Client: Which surface of this helix-turn-helix protein does the nanobody cover?

The target sequence is: MPDVNLPAYPLLEQILKLKGFSLQPMYSNREVAEIFGVSIRAIQDRIKRGGLTPRNLPGRARFLPLDLEQFLANSLKTIR

The starting nanobody is: EVQLQASGGGFVQPGGSLRLSCAASGYTIGRVSMGWFRQAPGKEREFVSAIESSGGGGTYYADSVKGRFTISRDNSKNTVYLQMNSLRAEDTATYYCAPLFSYRGILVLPDFIYWGQGTQVTVSS

Predicted starting complex, target first:
């Protein structure tokens, strides 16, 4: 089903809203680093370890929003 | 651009008190849950306290600080505070604040968040 009017990316959208960024159809390594507030090296390390898997996309784009949402969901710690 | 600035650290004697501040720019602090964390040299960063977003949200404390520390929020100043009383040598650490996110009804923190510089608290005789 189309995801009209539903939060398709609940973690990513919270981060984007906090940072004042709009949701994009695709993201480069640099854009992901900026959104997550980490170095490009940190993103490259996560790619190397298999936490993020880059796609063959046009230009410098390497990730879809779904890829970022899945990565965030797999990287959570609960507050205890 | 969103920025969180922790401040208010310093040197204090055992049994003393300090109040830390976490001032936000670029967003409204009452719309986000906020957490305090600390890291002593050679130790992993640990949770200290959290306050849920506005609207009657709860407060949470690590067992080691419960009863001595109080987290609070002043929305008019866009700031979260950590009142630290009855300080002990073991409270010596760099203190950081960070936004917390809601996922499936629980507060969570992604493990990659950039923590910034923090504010140093030193408790010694």
């Amino acid at each position: 089903m189309p995801d009209v009017n539903l939060p398709a990316y609940p973690l990513l959208e919270q981060i984007l809203k906090l940072k004042g960024f709009s949701l994009q159809p695709m993201y480069s390594n640099r854009e992901v680093a900026e959104i997550f507030g980490v170095s490009i090296r940190a993103i490259q390390d996560r790619i190397k370890r298999g936490g993020l898997t880059p796609r063959n996309l046009p230009g410098r784009a390497r990730f879809l929003p779904l890829d970022l949402e899945q990565f965030l969901a797999n990287s959570l710690k609960t507050i205890r | 651009e969103v920025q969180l600035q922790a401040s208010g650290g310093g040197f204090v004697q055992p049994g003393g008190s300090l109040r830390l501040s976490c001032a936000a720019s670029g967003y409204t602090i009452g719309r986000v849950s906020m957490g305090w964390f600390r890291q002593a040299p050679g130790k992993e960063r640990e949770f200290v306290s959290a306050i849920e977003s506005s609207g009657g949200g709860g407060t949470y404390y690590a067992d080691s600080v419960k009863g001595r520390f109080t987290i609070s929020r002043d929305n008019s100043k866009n700031t979260v505070y950590l009142q630290m009383n009855s300080l002990r040598a073991e409270d010596t650490a760099t203190y950081y604040c960070a936004p917390l996110f809601s996922y499936r009804g629980i507060l969570v923190l992604p493990d990659f968040i950039y923590w910034g510089q923090g504010t140093q608290v030193t408790v010694s005789s």

Consultant: The site spans a largely hydrophobic group of helices, a loop around F36 to V38, and the terminal strand from K77 to R80. Structures and binding effects here all come from computation, so none is an experimental observation. Numbering runs sequentially along each chain rather than by an antibody scheme. Each candidate is built on, and compared with, the best design so far: the reference.

Client: What does Y103→G do in the binder's CDR3? The starting design has no reliable pose, so the tyrosine's contacts are unknown.

Consultant: It is predicted to impair binding and is dropped. The pose remains uncertain, so contacts cannot explain why.

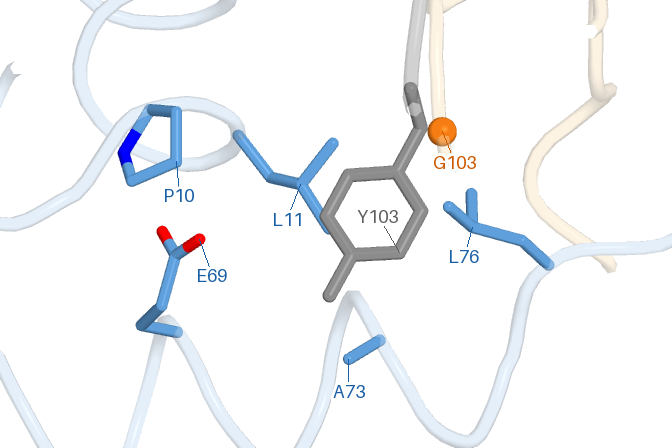
Y103→G near target P10, L11 and L76, with the old side chain gray, the new residue orange and target residues blue. Here and below, any dashes link polar atoms that lie close in one sampled model; a bond that most other predictions lack is treated as absent in the text.

Client: And L100→F + V108→A, two CDR3 residues whose partners are also unknown?

Consultant: The pair is predicted to impair binding. There is still no dependable pose, and neither change can be blamed individually.

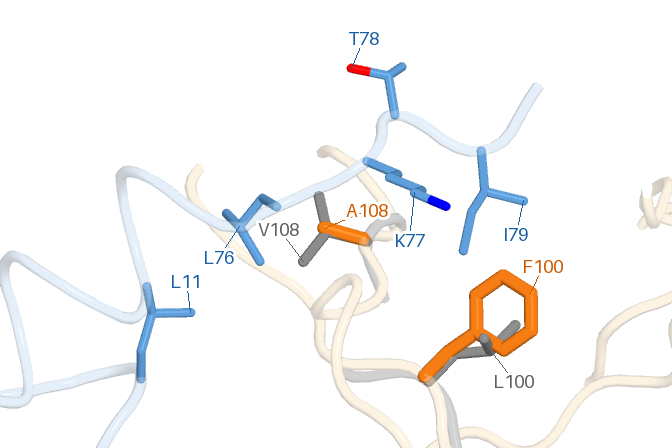
L100→F + V108→A with target L11 and L76 to I79.

Client: What about S102→N, in the same unplaced loop?

Consultant: This is predicted to improve binding greatly, and it becomes the reference. A confident pose emerges, with the backbone of N102 hydrogen-bonded to target Q14. Serine has the same backbone, so asparagine may act indirectly, by favoring a suitable loop shape.

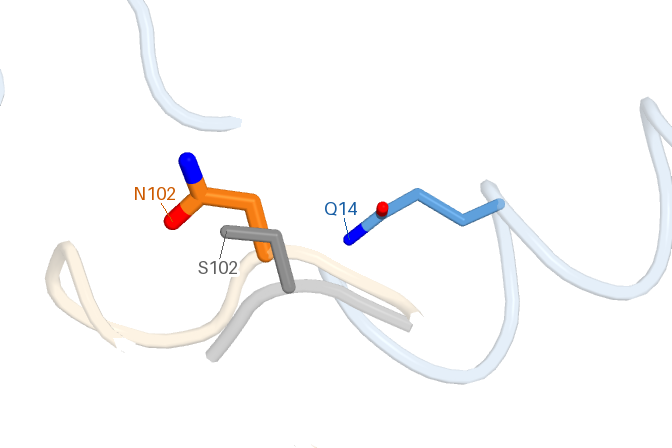
S102→N beside target Q14.

Client: Its neighbor F101 rests against target Q14, I15 and L18. How does F101→N fare?

Consultant: It is predicted to impair binding severely, so F101 stays. The binder no longer settles into a clear pose. A small polar amide probably cannot replace the ring against this mostly hydrophobic helix face.

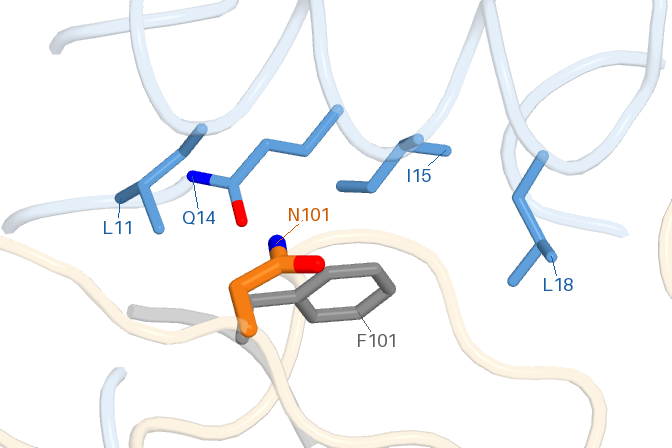
F101→N laid onto the reference pose, with target Q14, I15 and L18.

Client: Y114, at the end of CDR3, shares a backbone hydrogen bond with target F36. What follows from Y114→P?

Consultant: Proline is predicted to impair binding greatly and is discarded. It touches target G37 but loses the hydrogen bond, plausibly because it has no amide hydrogen to donate. Binder V108 and F112 gain contacts, but L107 loses its backbone bond to target I79, suggesting a wider shift.

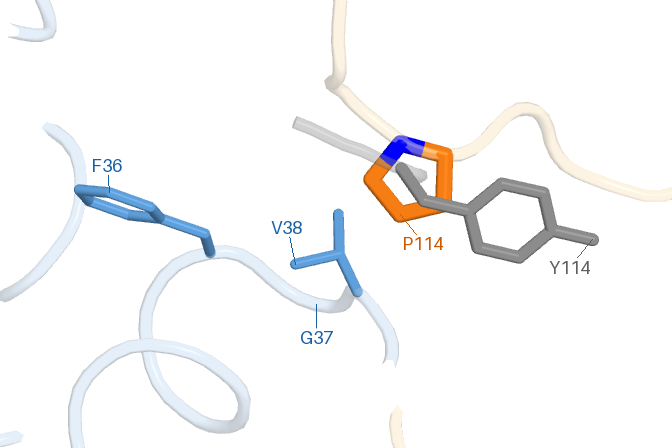
Y114→P with target F36, G37 and V38.

Client: I106 in CDR3 only grazes target T78 and R80. What about I106→R?

Consultant: That change is predicted to improve binding and joins N102 in the reference. R106 lies against T78 and hydrogen-bonds to it. A long side chain with a polar tip seems to suit the threonine's hydroxyl better than isoleucine does.

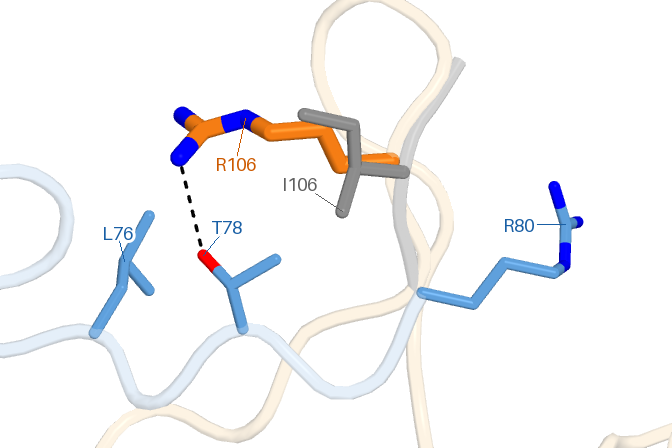
I106→R with target L76, T78 and R80.

Client: D111, also in CDR3, contacts target K77 and bonds backbone to backbone with S75. What does D111→P do?

Consultant: It is predicted to impair binding, so the reference stands. P111 meets target F71, L72 and S75, but the backbone bond disappears, as does the salt bridge from binder E52 to target R80. Those losses may outweigh the new packing.

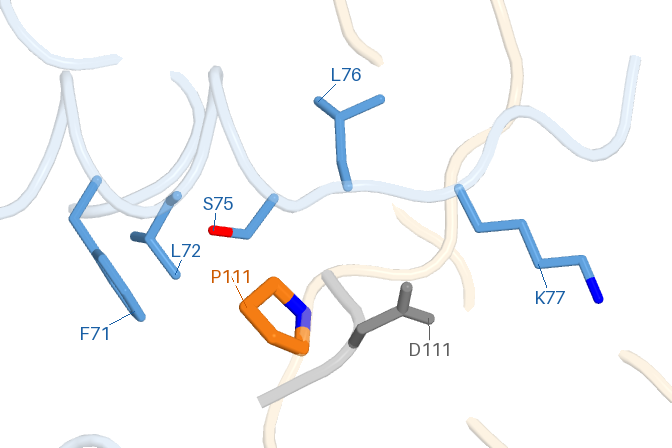
D111→P with target F71, L72, S75 and K77.

Client: And P110→L + D111→P? P110 touches target L72 and L76, while D111 has those same S75 and K77 contacts.

Consultant: Together they are predicted to improve binding, and both are carried forward. L110 keeps L72 and L76 and also reaches target L11 and I15, while P111 lies along S75, L76 and K77. Since proline alone is unfavorable, leucine makes the difference here, probably by bridging the hydrophobic faces of two helices. Whether it needs the proline is untested.

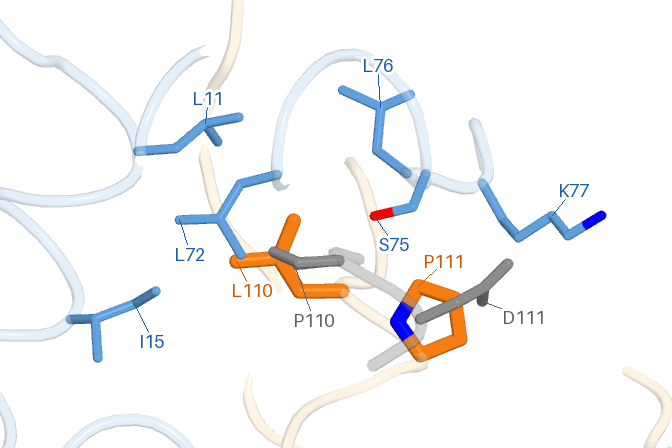
P110→L + D111→P with target L11, I15, L72 and S75 to K77.

Client: What about Y27→Q + L107→I? Y27 in CDR1 leans on target L18, and L107 in CDR3 pairs its backbone with I79 and R80.

Consultant: Predicted binding is about the same, so neither is kept. Q27 still touches L18 and adds hydrogen bonds to the target backbone at K17 and L18. I107 preserves the strand pairing, which presumably depends little on which of these side chains is present.

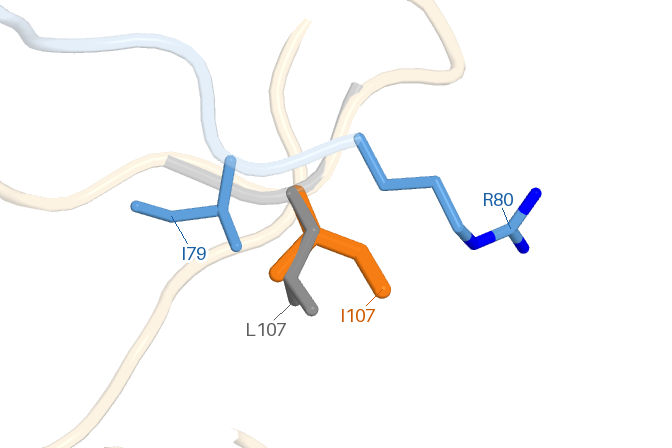
L107→I beside target I79 and R80.

Client: N102 bonds through its backbone to target Q14. How does N102→T compare?

Consultant: Threonine is predicted to impair binding, and N102 remains. The Q14 bond survives, though binder P111 loses touch with target S75. Local contacts explain little, but asparagine's advantage over both serine and threonine fits an effect on loop shape.

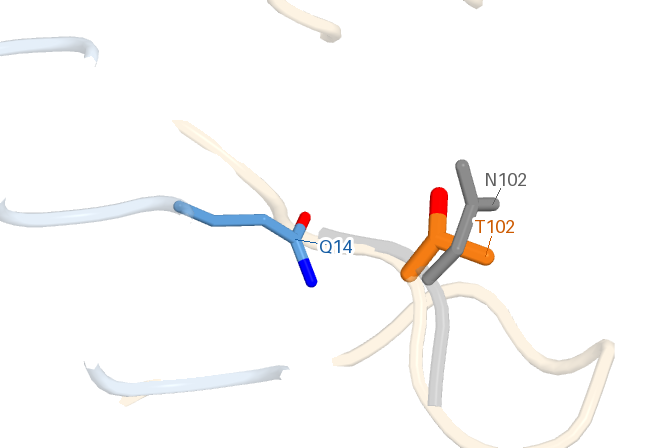
N102→T beside target Q14.

Client: What does Y27→E do, where the tyrosine meets target L18?

Consultant: It is predicted to leave binding essentially unchanged, so Y27 stays. E27 hardly reaches L18, but binder V2 picks up packing and a backbone bond there, which may compensate.

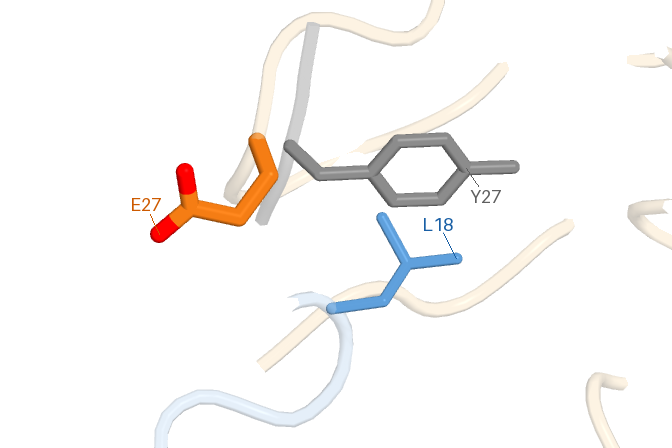
Y27→E beside target L18.

Client: V108 in CDR3 sits against target L76. What about V108→Y?

Consultant: This is predicted to impair binding sharply and is dropped. Tyrosine spreads across target L76, K77 and T78, yet hydrogen bonds vanish between binder R106 and T78 and between binder Y60 and R80. The bulky ring probably displaces other residues from the strand, so touching more of the target need not help.

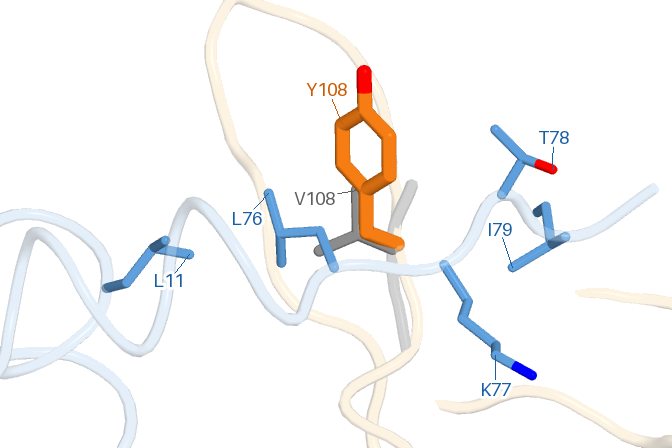
V108→Y with target L11 and L76 to I79.

Client: R104 in CDR3 has no lasting contact with the target. What happens with R104→A?

Consultant: No real change in binding is predicted, and the reference holds. Alanine finds no steady partner either, suggesting that this side chain contributes little to the interface.

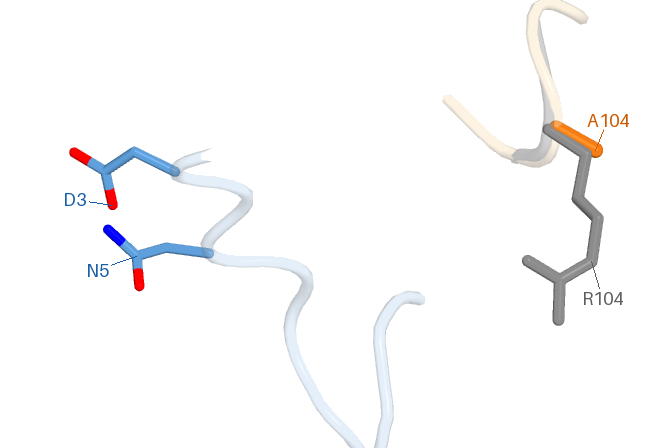
R104→A with target D3 and N5.

Client: And L109→S + I113→V in CDR3? L109 pairs its backbone with target K77 and touches I79, while I113 contacts I15 and F36.

Consultant: Binding is predicted to stay roughly level, and neither is adopted. S109 keeps the backbone bond but loses I79, and V113 retains only F36. New contacts, including binder L107 against I79, may offset the smaller side chains.

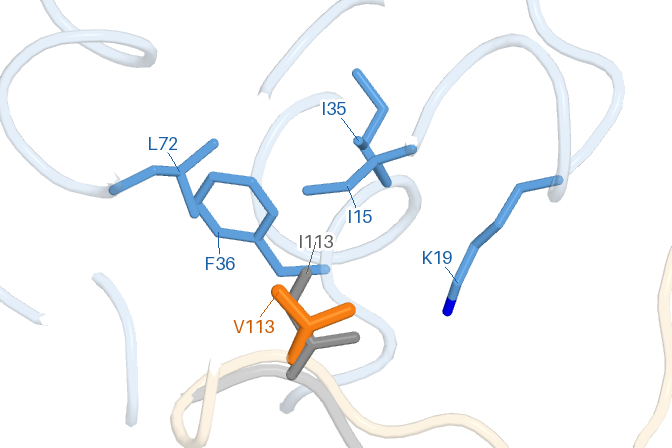
I113→V with target I15, K19 and F36.

Client: Y103 now lies against target P10, L11 and L76, with I113 still on I15 and F36. What about Y103→E + I113→V?

Consultant: This candidate is predicted to impair binding greatly and is set aside. E103 keeps L11 and L76 but loses P10, V113 has no stable contact, and binder R106 loses its bond to T78. A carboxylate beside leucines is a plausible cost, but the pair does not isolate it.

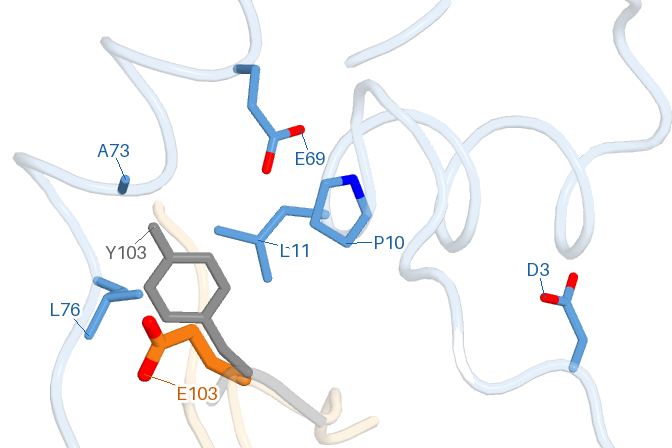
Y103→E with target P10, L11, E69 and L76.

Client: How does Y103→R fare alone, replacing the ring on that P10, L11 and L76 patch?

Consultant: Arginine is predicted to impair binding, so Y103 is retained. It too keeps the leucines and loses P10, and the R106 bond to target T78 again breaks. With glycine also unfavorable earlier, the patch appears to prefer a broad, uncharged ring.

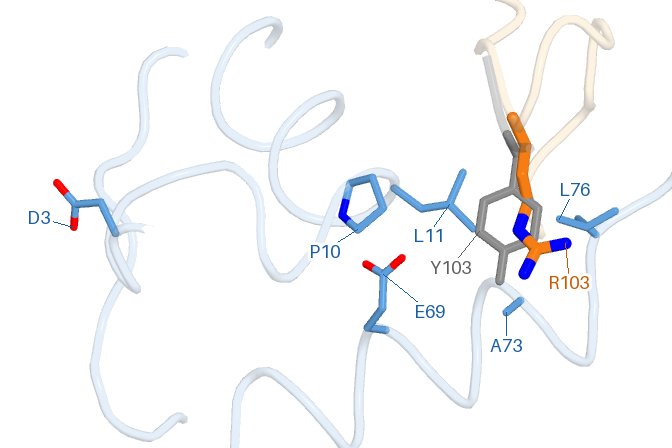
Y103→R with target P10, L11, E69 and L76.

Client: What about F101→M + I113→R? F101 now contacts target Q14 and L18, and I113 touches I15 and F36.

Consultant: The combination is predicted to impair binding severely and is not kept. M101 holds only Q14, R113 finds no steady partner, and binder L110 loses target L11. Reduced hydrophobic coverage is the likely cause, though each change's share is unknown.

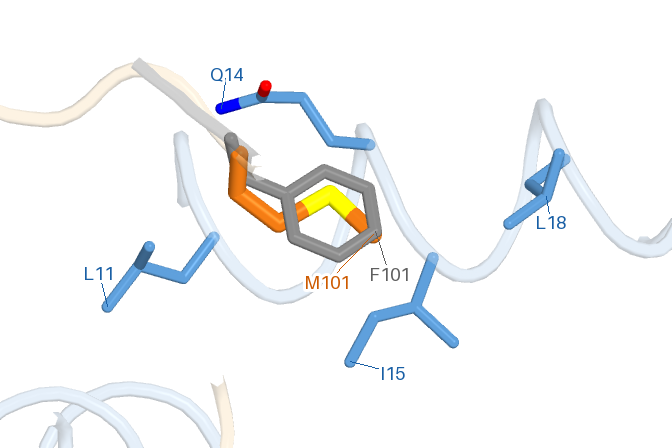
F101→M with target Q14, I15 and L18.

Client: Which design comes out best overall?

Consultant: The one carrying S102→N + I106→R + P110→L + D111→P, which together are predicted to improve binding greatly over the start, with a confidently modelled interface.

Its sequence is: EVQLQASGGGFVQPGGSLRLSCAASGYTIGRVSMGWFRQAPGKEREFVSAIESSGGGGTYYADSVKGRFTISRDNSKNTVYLQMNSLRAEDTATYYCAPLFNYRGRLVLLPFIYWGQGTQVTVSS

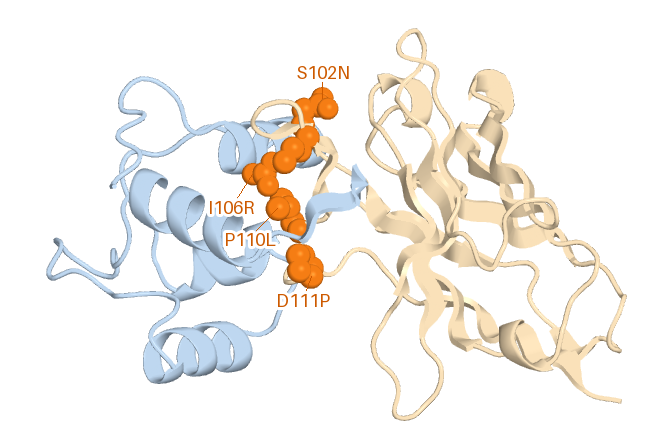
The whole complex, with the target pale blue, the binder pale orange and side chains that differ from the start as orange spheres.

Client: So what does this target want from a binder?

Consultant: The predictions favor a CDR3 that covers the helices with hydrophobic side chains: aromatic rings at binder positions 101 and 103, and leucine at 110, alongside P111, reaching target L11, I15, L72 and L76. Binder F112 and I113 cover the area around target F36, although F112 is never varied. Asparagine is preferred at 102, perhaps for loop shape.

They also favor hydrogen bonding along the target's terminal strand. Binder residues 107 and 109 pair with its backbone, a compact valine sits between them, arginine at 106 engages T78, and binder E52 and Y60 hold R80.

Binder positions 27 and 104 look tolerant. The predictions argue against a bulky ring at 108, proline at 114, where the backbone bonds to target F36, proline at 111 without L110, and small or charged replacements for the rings at 101 and 103.